# Shaping a minibinder against a Bacillaceae aminotransferase-domain protein

The target is an aminotransferase class I/class II large domain-containing protein from Bacillaceae, and the binder has 89 residues.

Target sequence: MQWLANEFLDYGYFQTHIHELQKKLESRCEQLVTSLNNYLHDKVEFTVPHGGIHLWCKVKKDVEEMKLLENAIKRGVIYVPGSVMGSGNGYVRFTYARAREEEIREGVRRFAEALTSLKK

Starting binder: GDGEEDEEDEDELVEEALKALGVPVDPPVRAFARELVRAARGSKDERTRYRLGRRYLKLFLRVLREQPPEKLIYMFEYPGDDDPELRLQ

Co-folded model of the target and the binder:
Amino acid sequence: MQWLANEFLDYGYFQTHIHELQKKLESRCEQLVTSLNNYLHDKVEFTVPHGGIHLWCKVKKDVEEMKLLENAIKRGVIYVPGSVMGSGNGYVRFTYARAREEEIREGVRRFAEALTSLKK
Amino acid sequence: GDGEEDEEDEDELVEEALKALGVPVDPPVRAFARELVRAARGSKDERTRYRLGRRYLKLFLRVLREQPPEKLIYMFEYPGDDDPELRLQ
């Protein structure tokens, strides 16, 4: 019976830790969504994720994806281009588990500058 | 293979890509290469996706060499930085 009591205690600590991690990730996801809305308005589409550490964003206009990434890196932000996974034009995958909220906001601001500097 | 073999295969692919480019392995570049390999793995036409990822990796290296930003924000996982808020301890 003592080993069962220990497993219940370990499970309870694990659940509390997972809950706190989920809260921190939710806060960062909210910052990412807020920043996308603030800086990119109707220029992108995305679905608010219900878990995980990634958000998929679709740039509405057709873009030269290599040029977009180049502009973004030069302006100080880098992301994973969706074309590597076979996605259509303009898909971008952002993680929100790495950067803190301040960097998420600034990263999105820099991405928005890179996108709007592209000639279409 | 099992999970351990999959990670070793990814690391080998990353190291071969970086070695073929002739660039020292800086942690952010290695992390980006790993993310591109992970993104391409399991995609339809995986070989073509690896080639595309290599082109993106070359682009990153070219910008870092020629027009490096003062500070770079990583919107992908970068194992070299610690984030104490997300540590499981």
């Amino acid at each position: 019976m003592q080993w069962l009591a220990n497993e219940f205690l370990d499970y309870g600590y694990f659940q509390t830790h997972i809950h706190e991690l989920q809260k921190k990730l939710e806060s960062r996801c909210e910052q990412l969504v807020t920043s996308l809305n603030n800086y990119l308005h109707d220029k992108v589409e995305f679905t608010v994720p219900h878990g995980g550490i990634h958000l998929w964003c679709k740039v509405k206009k057709d873009v030269e994806e290599m040029k977009l990434l180049e502009n973004a890196i030069k302006r100080g932000v880098i992301y994973v281009p969706g074309s590597v996974m076979g996605s259509g034009n303009g898909y971008v995958r952002f993680t929100y588990a790495r950067a803190r909220e301040e960097e998420i906001r600034e990263g999105v601001r820099r991405f928005a500058e890179a996108l709007t500097s592209l000639k279409k | 293979g099992d999970g351990e073999e999959d990670e070793e295969d990814e690391d080998e692919l990353v190291e071969e890509a970086l070695k073929a480019l002739g660039v020292p392995v800086d942690p952010p570049v290695r992390a980006f290469a790993r993310e591109l390999v992970r993104a391409a793995r399991g995609s339809k036409d995986e070989r073509t996706r690896y080639r595309l990822g290599r082109r993106y990796l070359k682009l990153f290296l070219r910008v870092l060499r020629e027009q490096p930003p003062e500070k770079l924000i990583y919107m992908f996982e970068y194992p070299g930085d610690d984030d104490p808020e997300l540590r499981l301890q």

The site centers on target loop residues Gly76 to Pro81, whose backbone pairs with the binder loop carrying Ile73 and Met75. The binder's second and third helices cover a largely nonpolar surface including target Met66, Leu69, Ile78 and Val84, while its tail reaches target Arg98 and Leu21.

All structures and binding changes here are computed, not measured. Each variant is compared with the baseline, the best design so far. Residues belong to the binder unless marked as the target's.

## Phe32 to Tyr, Tyr56 to Phe, Tyr78 to Phe, Glu85 to Ala

This variant ranks higher and becomes the baseline. Tyr32 still rests on target Ile78 and adds a hydrogen bond to the target Tyr79 backbone. Phe56 gives up a hydrogen bond to target Ser83 but keeps its nonpolar neighbors, Phe78 stays against target Arg98, and Ala85 forfeits salt bridges to target Arg28 and Arg100. No single mutation can be credited.

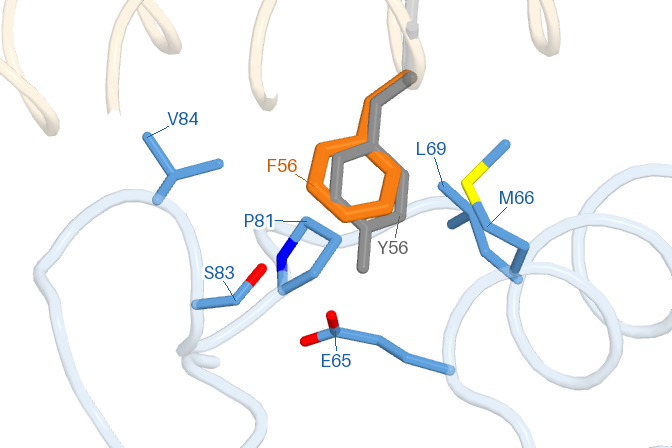
Tyr56 to Phe, with the old side chain gray, the new one orange, and target residues including Met66, Leu69 and Ser83 blue. These views use one predicted model apiece and draw its polar contacts as dashes; the text counts only contacts that most of the models share.

## Tyr32 to Leu, Val63 to Gln, Ile73 to Arg, Met75 to Asn

Predicted binding is far weaker, and the binder cannot be placed reliably. Ile73 and Met75 anchor the baseline's paired loop. Arginine beside target Arg110, and a short polar amide by target Tyr79 and Phe94, may both be poor fits.

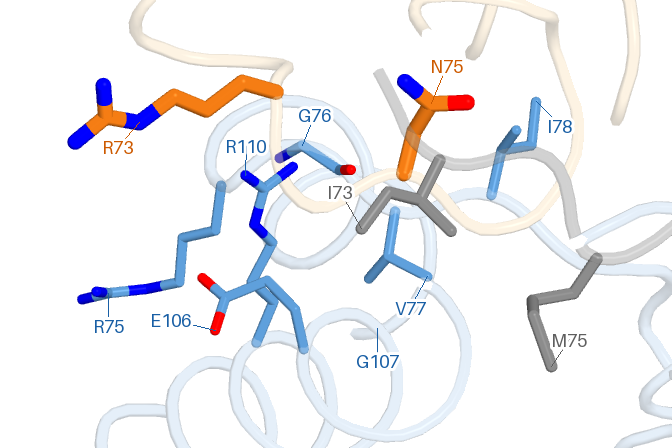
Met75 to Asn and Ile73 to Arg, overlaid on the baseline pose near target Ile78 and Arg110.

## Leu36 to Phe, Ala40 to Val, Lys71 to Tyr, Tyr74 to Thr

These mutations are predicted to be very harmful, leaving no dependable pose. Larger side chains at 36 and 40 may crowd target Val84, while threonine would cover less of target Ile78 than Tyr74 does.

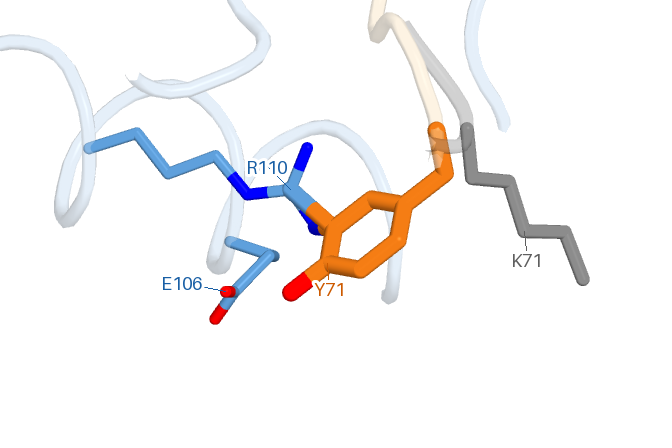
Lys71 to Tyr beside target Glu106 and Arg110.

## Glu8 to Ala, Ser43 to Val, Glu70 to Ala, Pro84 to Glu

This set is predicted to improve binding and is carried into the baseline. Val43, in a loop, gains a nonpolar contact with target Met85, a plausible contributor. Position 84 lets go of target Leu21, and positions 8 and 70 have no lasting contact before or after. Elsewhere, Lys71 regains a salt bridge to target Glu103.

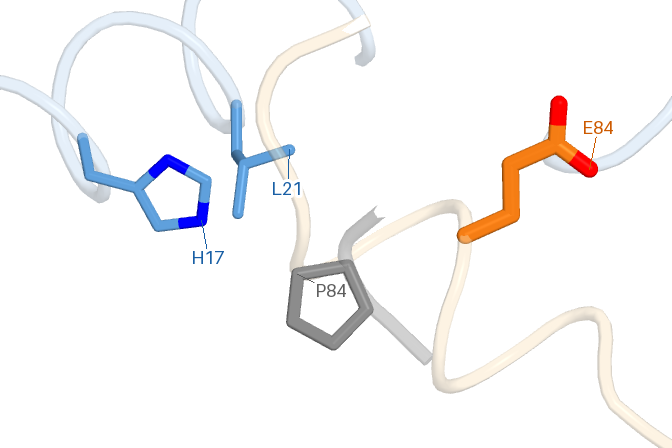
Pro84 to Glu with target His17 and Leu21.

## Tyr32 to Phe, Ala39 to Val, Leu86 to Val, Leu88 to Glu

The variant ranks far lower, and its placement is uncertain. Phe32 lacks the hydroxyl needed to bond with target Tyr79, and replacing both tail leucines may weaken the cover over target Leu21.

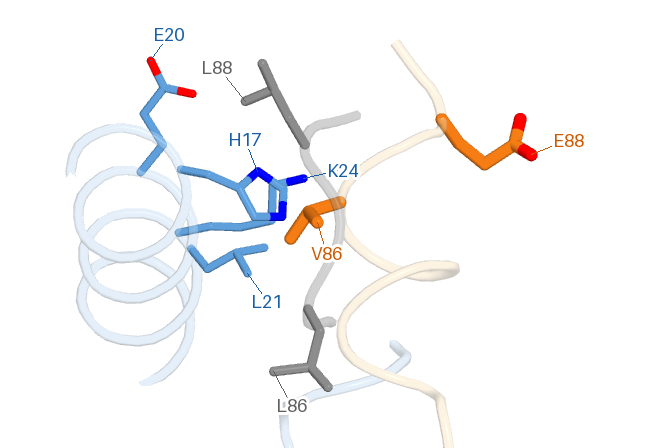
Leu86 to Val and Leu88 to Glu, overlaid on the baseline pose near target Leu21 and Lys24.

## Arg49 to Tyr, Leu72 to Pro, Tyr74 to Trp, Asp81 to Glu

Together these are predicted to impair binding. Tyr49 loses arginine's hydrogen bond to the target Ser83 backbone, and Pro72 only grazes the target loop that leucine lies against. Trp74 still meets target Ile78. Glu81 keeps its charge yet loses the salt bridge to target Arg98, suggesting that side-chain length matters there.

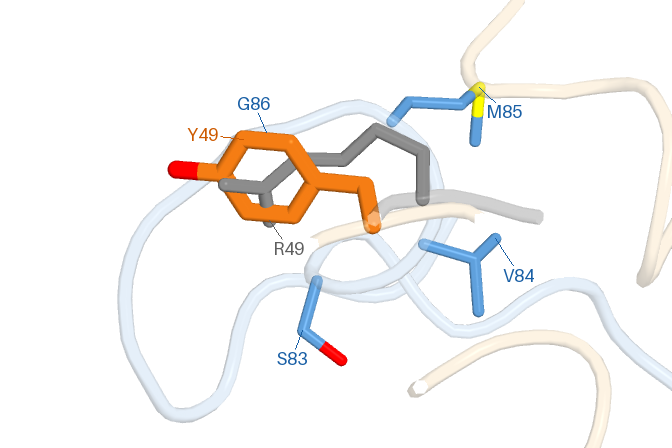
Arg49 to Tyr beside target Ser83 to Gly86.

## Phe56 to Val, Leu72 to Ile, Phe76 to Leu, Asp81 to Arg

Predicted binding is weaker. In the third helix, the smaller Val56 no longer reaches target Pro81 or Val84. Ile72 loses target Val77, although Leu76 adds target Tyr79. Arg81 parts from target Arg98, as expected of like charges.

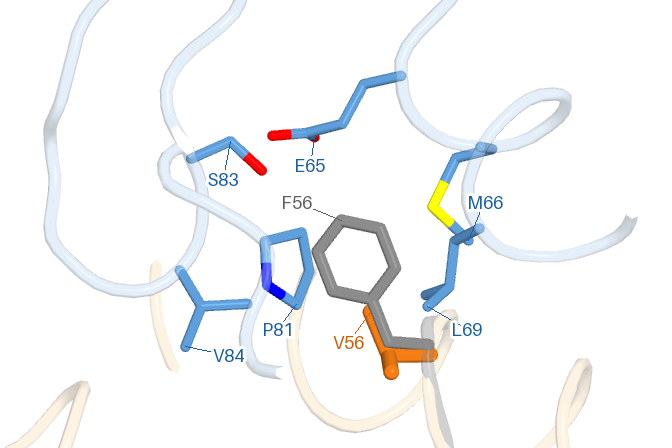
Phe56 to Val among target Met66, Leu69, Pro81 and Val84.

## Ala39 to Val, Arg49 to Tyr, Phe78 to Arg, Asp81 to Gln

This combination ranks lower. Val39 adds contact with target Val84, but Tyr49 again lacks the hydrogen bond to target Ser83. Arg78 and Gln81 merely brush target Arg98, which the baseline holds with an aromatic ring and a carboxylate.

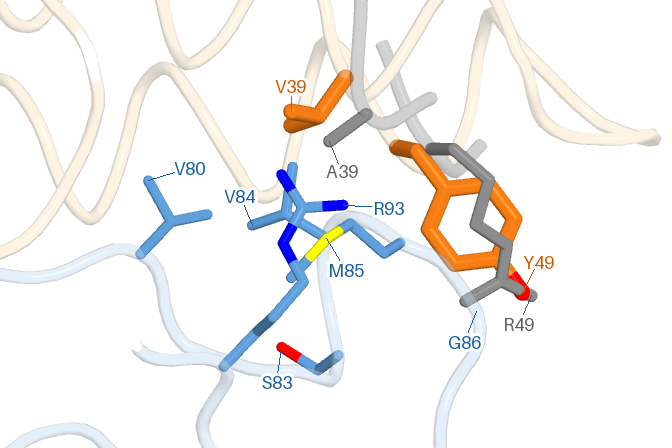
Arg49 to Tyr and Ala39 to Val around target Ser83, Val84 and Met85.

## Arg55 to Glu, Phe78 to Trp, Asp81 to His, Leu86 to Val

The mutations are predicted to impair binding greatly. Trp78 leaves target Arg98, His81 scarcely reaches it, and Val86 loses target Leu21, while position 55 remains marginal. A new salt bridge from Glu77 to target Arg98 apparently cannot compensate.

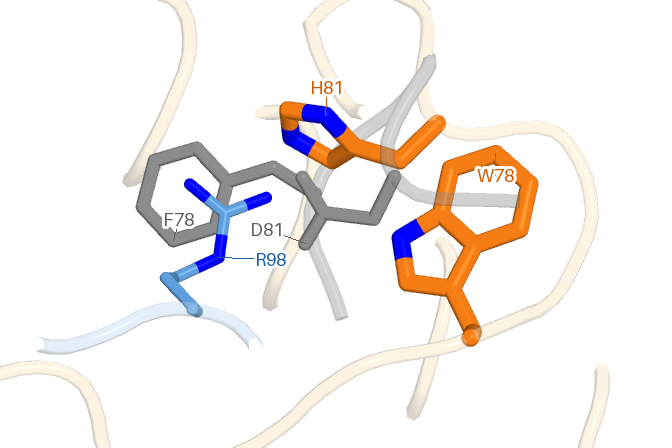
Phe78 to Trp and Asp81 to His at target Arg98, with the old binder overlaid on the new pose.

## Tyr32 to Thr, Leu59 to Gln, Tyr74 to His, Glu84 to Val

Here predicted binding is much weaker. Thr32 hardly reaches target Ile78 and loses the backbone hydrogen bond. Gln59 bonds to target Glu70 but leaves target Leu69, while His74 retains target Ile78. Contacts with target Arg93 and Met85 also vanish, suggesting a loosened second helix.

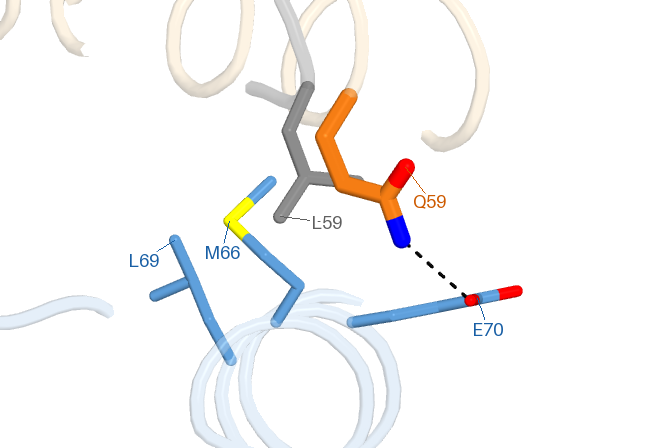
Leu59 to Gln with target Met66, Leu69 and Glu70.

## Tyr32 to Trp, Phe56 to Leu, Val63 to Met, Leu88 to Arg

This design ranks far below the baseline, with no trustworthy pose. The mutations at 32, 56 and 63 stay hydrophobic, so shape may matter against target Ile78, Leu69 and Ile73, though the cause is unresolved.

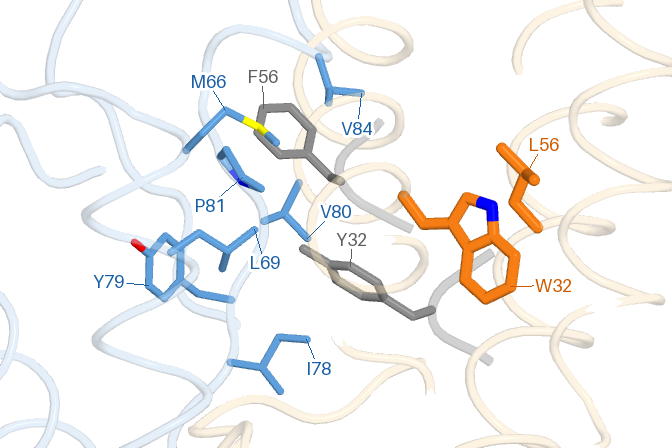
Phe56 to Leu and Tyr32 to Trp, overlaid on the baseline pose near target Leu69 and Ile78.

## Val43 to Thr, Leu59 to Phe, Leu88 to Val, Gln89 to Arg

The set is predicted to be strongly harmful. Thr43, similar to valine in shape but polar, loses target Met85, and Phe59 loses target Leu69. Val88 gains contact with target His17, Glu20 and Leu21, and Arg89 skims target Lys24, without rescuing the variant.

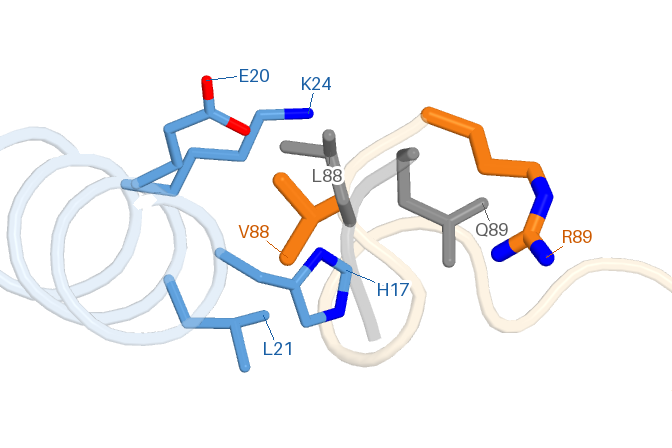
Leu88 to Val and Gln89 to Arg near target His17, Leu21 and Lys24.

## Val63 to Phe, Lys71 to Thr, Ile73 to Leu, Glu84 to Lys

Predicted binding is far weaker, and no reliable arrangement emerges. Threonine cannot reproduce the Lys71 salt bridge to target Glu103. Phe63 may crowd target Ile73, and leucine's different branching may unsettle the binder's paired loop.

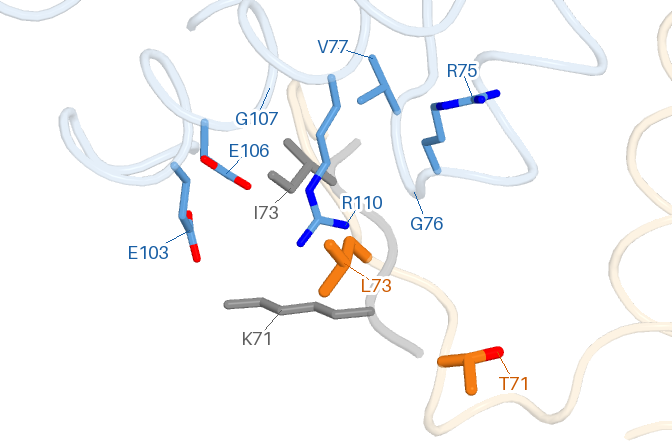
Ile73 to Leu and Lys71 to Thr near target Glu103, Glu106 and Arg110.

## Val43 to Pro, Val63 to Leu, Leu72 to Tyr, Leu86 to Ile

The result ranks much lower. Pro43 loses target Met85, Tyr72 exchanges target Val77 for target Ile73, and Ile86 moves from target Leu21 to target Arg28 and Ala97. Although Leu63 adds target Glu70, the polar links from Glu35 and Arg49 to target Arg93 and Ser83 disappear.

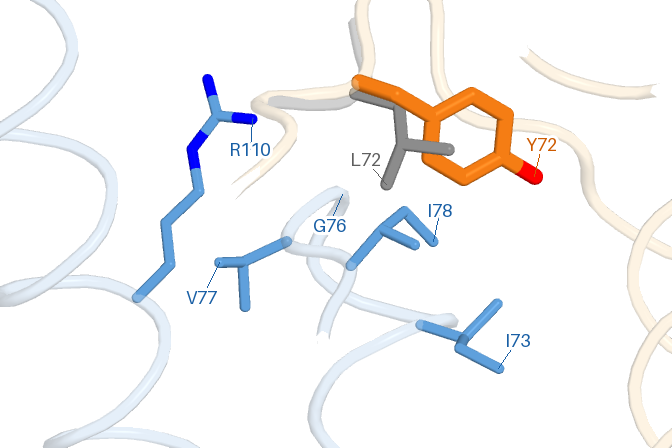
Leu72 to Tyr beside target Ile73, Val77 and Ile78.

## Arg62 to Ile, Tyr74 to Phe, Ala85 to Gln, Leu86 to Asp

These changes are predicted to impair binding severely. Ile62 drops a salt bridge to target Glu70, and charged Asp86 leaves nonpolar target Leu21. Phe74 keeps target Ile78, but the binder shifts, and Tyr32 loses its hold on target Ile78 and Tyr79.

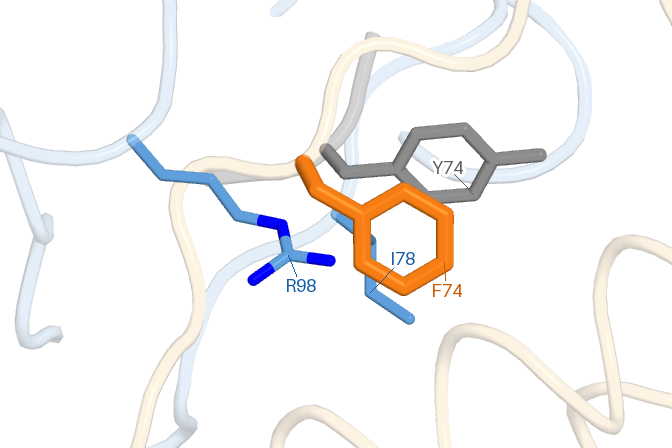
Tyr74 to Phe with target Ile78 and Arg98.

## Glu35 to Ser, Ala40 to Met, Arg62 to Leu, Gln89 to Asn

This variant ranks far lower. Ser35 and Leu62 remove salt bridges to target Arg93 and Glu70, while Met40 still only grazes target Val84. Those losses may outweigh a new hydrogen bond from Asn89 to the target Gly52 backbone.

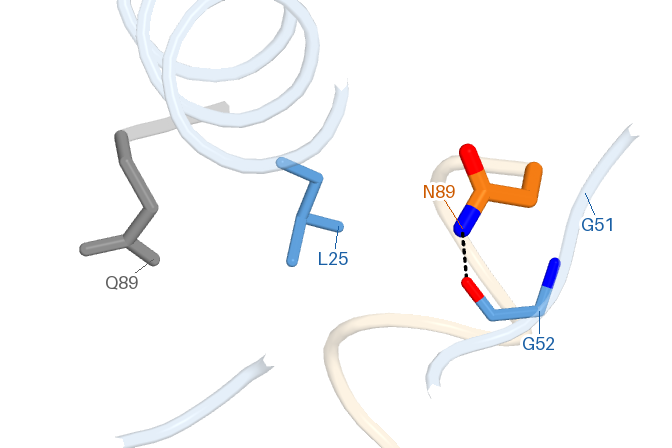
Gln89 to Asn near target Gly52, with the old binder overlaid on the new pose.

## What the predictions favor

The best design ranks far above the start. It combines Phe32 to Tyr, Tyr56 to Phe, Tyr78 to Phe and Glu85 to Ala with Glu8 to Ala, Ser43 to Val, Glu70 to Ala and Pro84 to Glu.

Final binder: GDGEEDEADEDELVEEALKALGVPVDPPVRAYARELVRAARGVKDERTRYRLGRRFLKLFLRVLREQPPAKLIYMFEFPGDDDEALRLQ

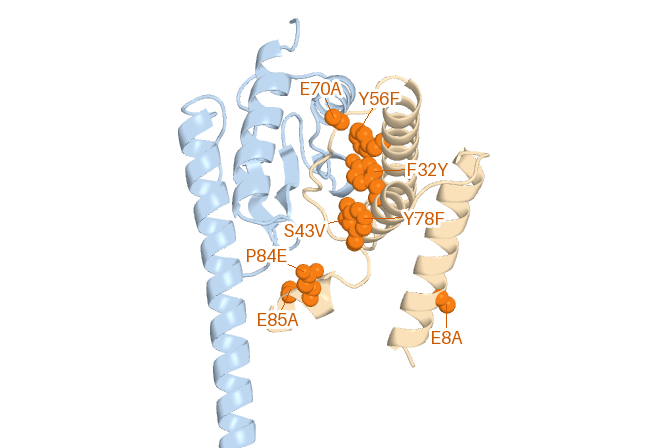
The final complex, with the target pale blue, the binder pale orange and side chains changed from the start as orange spheres.

Because mutations come in groups, preferences at single positions are inferences. The predictions favor a hydrophobic loop of Leu72, Ile73 and Met75 running along target Gly76 to Ile78, with Tyr32 supplying both a ring and a hydrogen bond. Nonpolar side chains of matching size surround this core: Phe56, Leu59 and Val63 along target Met66 to Ile73, Val43 on target Met85, and Leu86 on target Leu21.

At the edges, they favor acidic Glu35 and Asp81 facing target Arg93 and Arg98, with Phe78 also against the latter. Basic Arg62 and Lys71 face target Glu70 and Glu103, and Arg49 bonds to the target Ser83 backbone. The changes to avoid are those seen in lower-ranked variants: making nonpolar anchors polar, reshaping the rings at 32 and 56, and trading salt bridges or central packing for contacts at the tail's tip.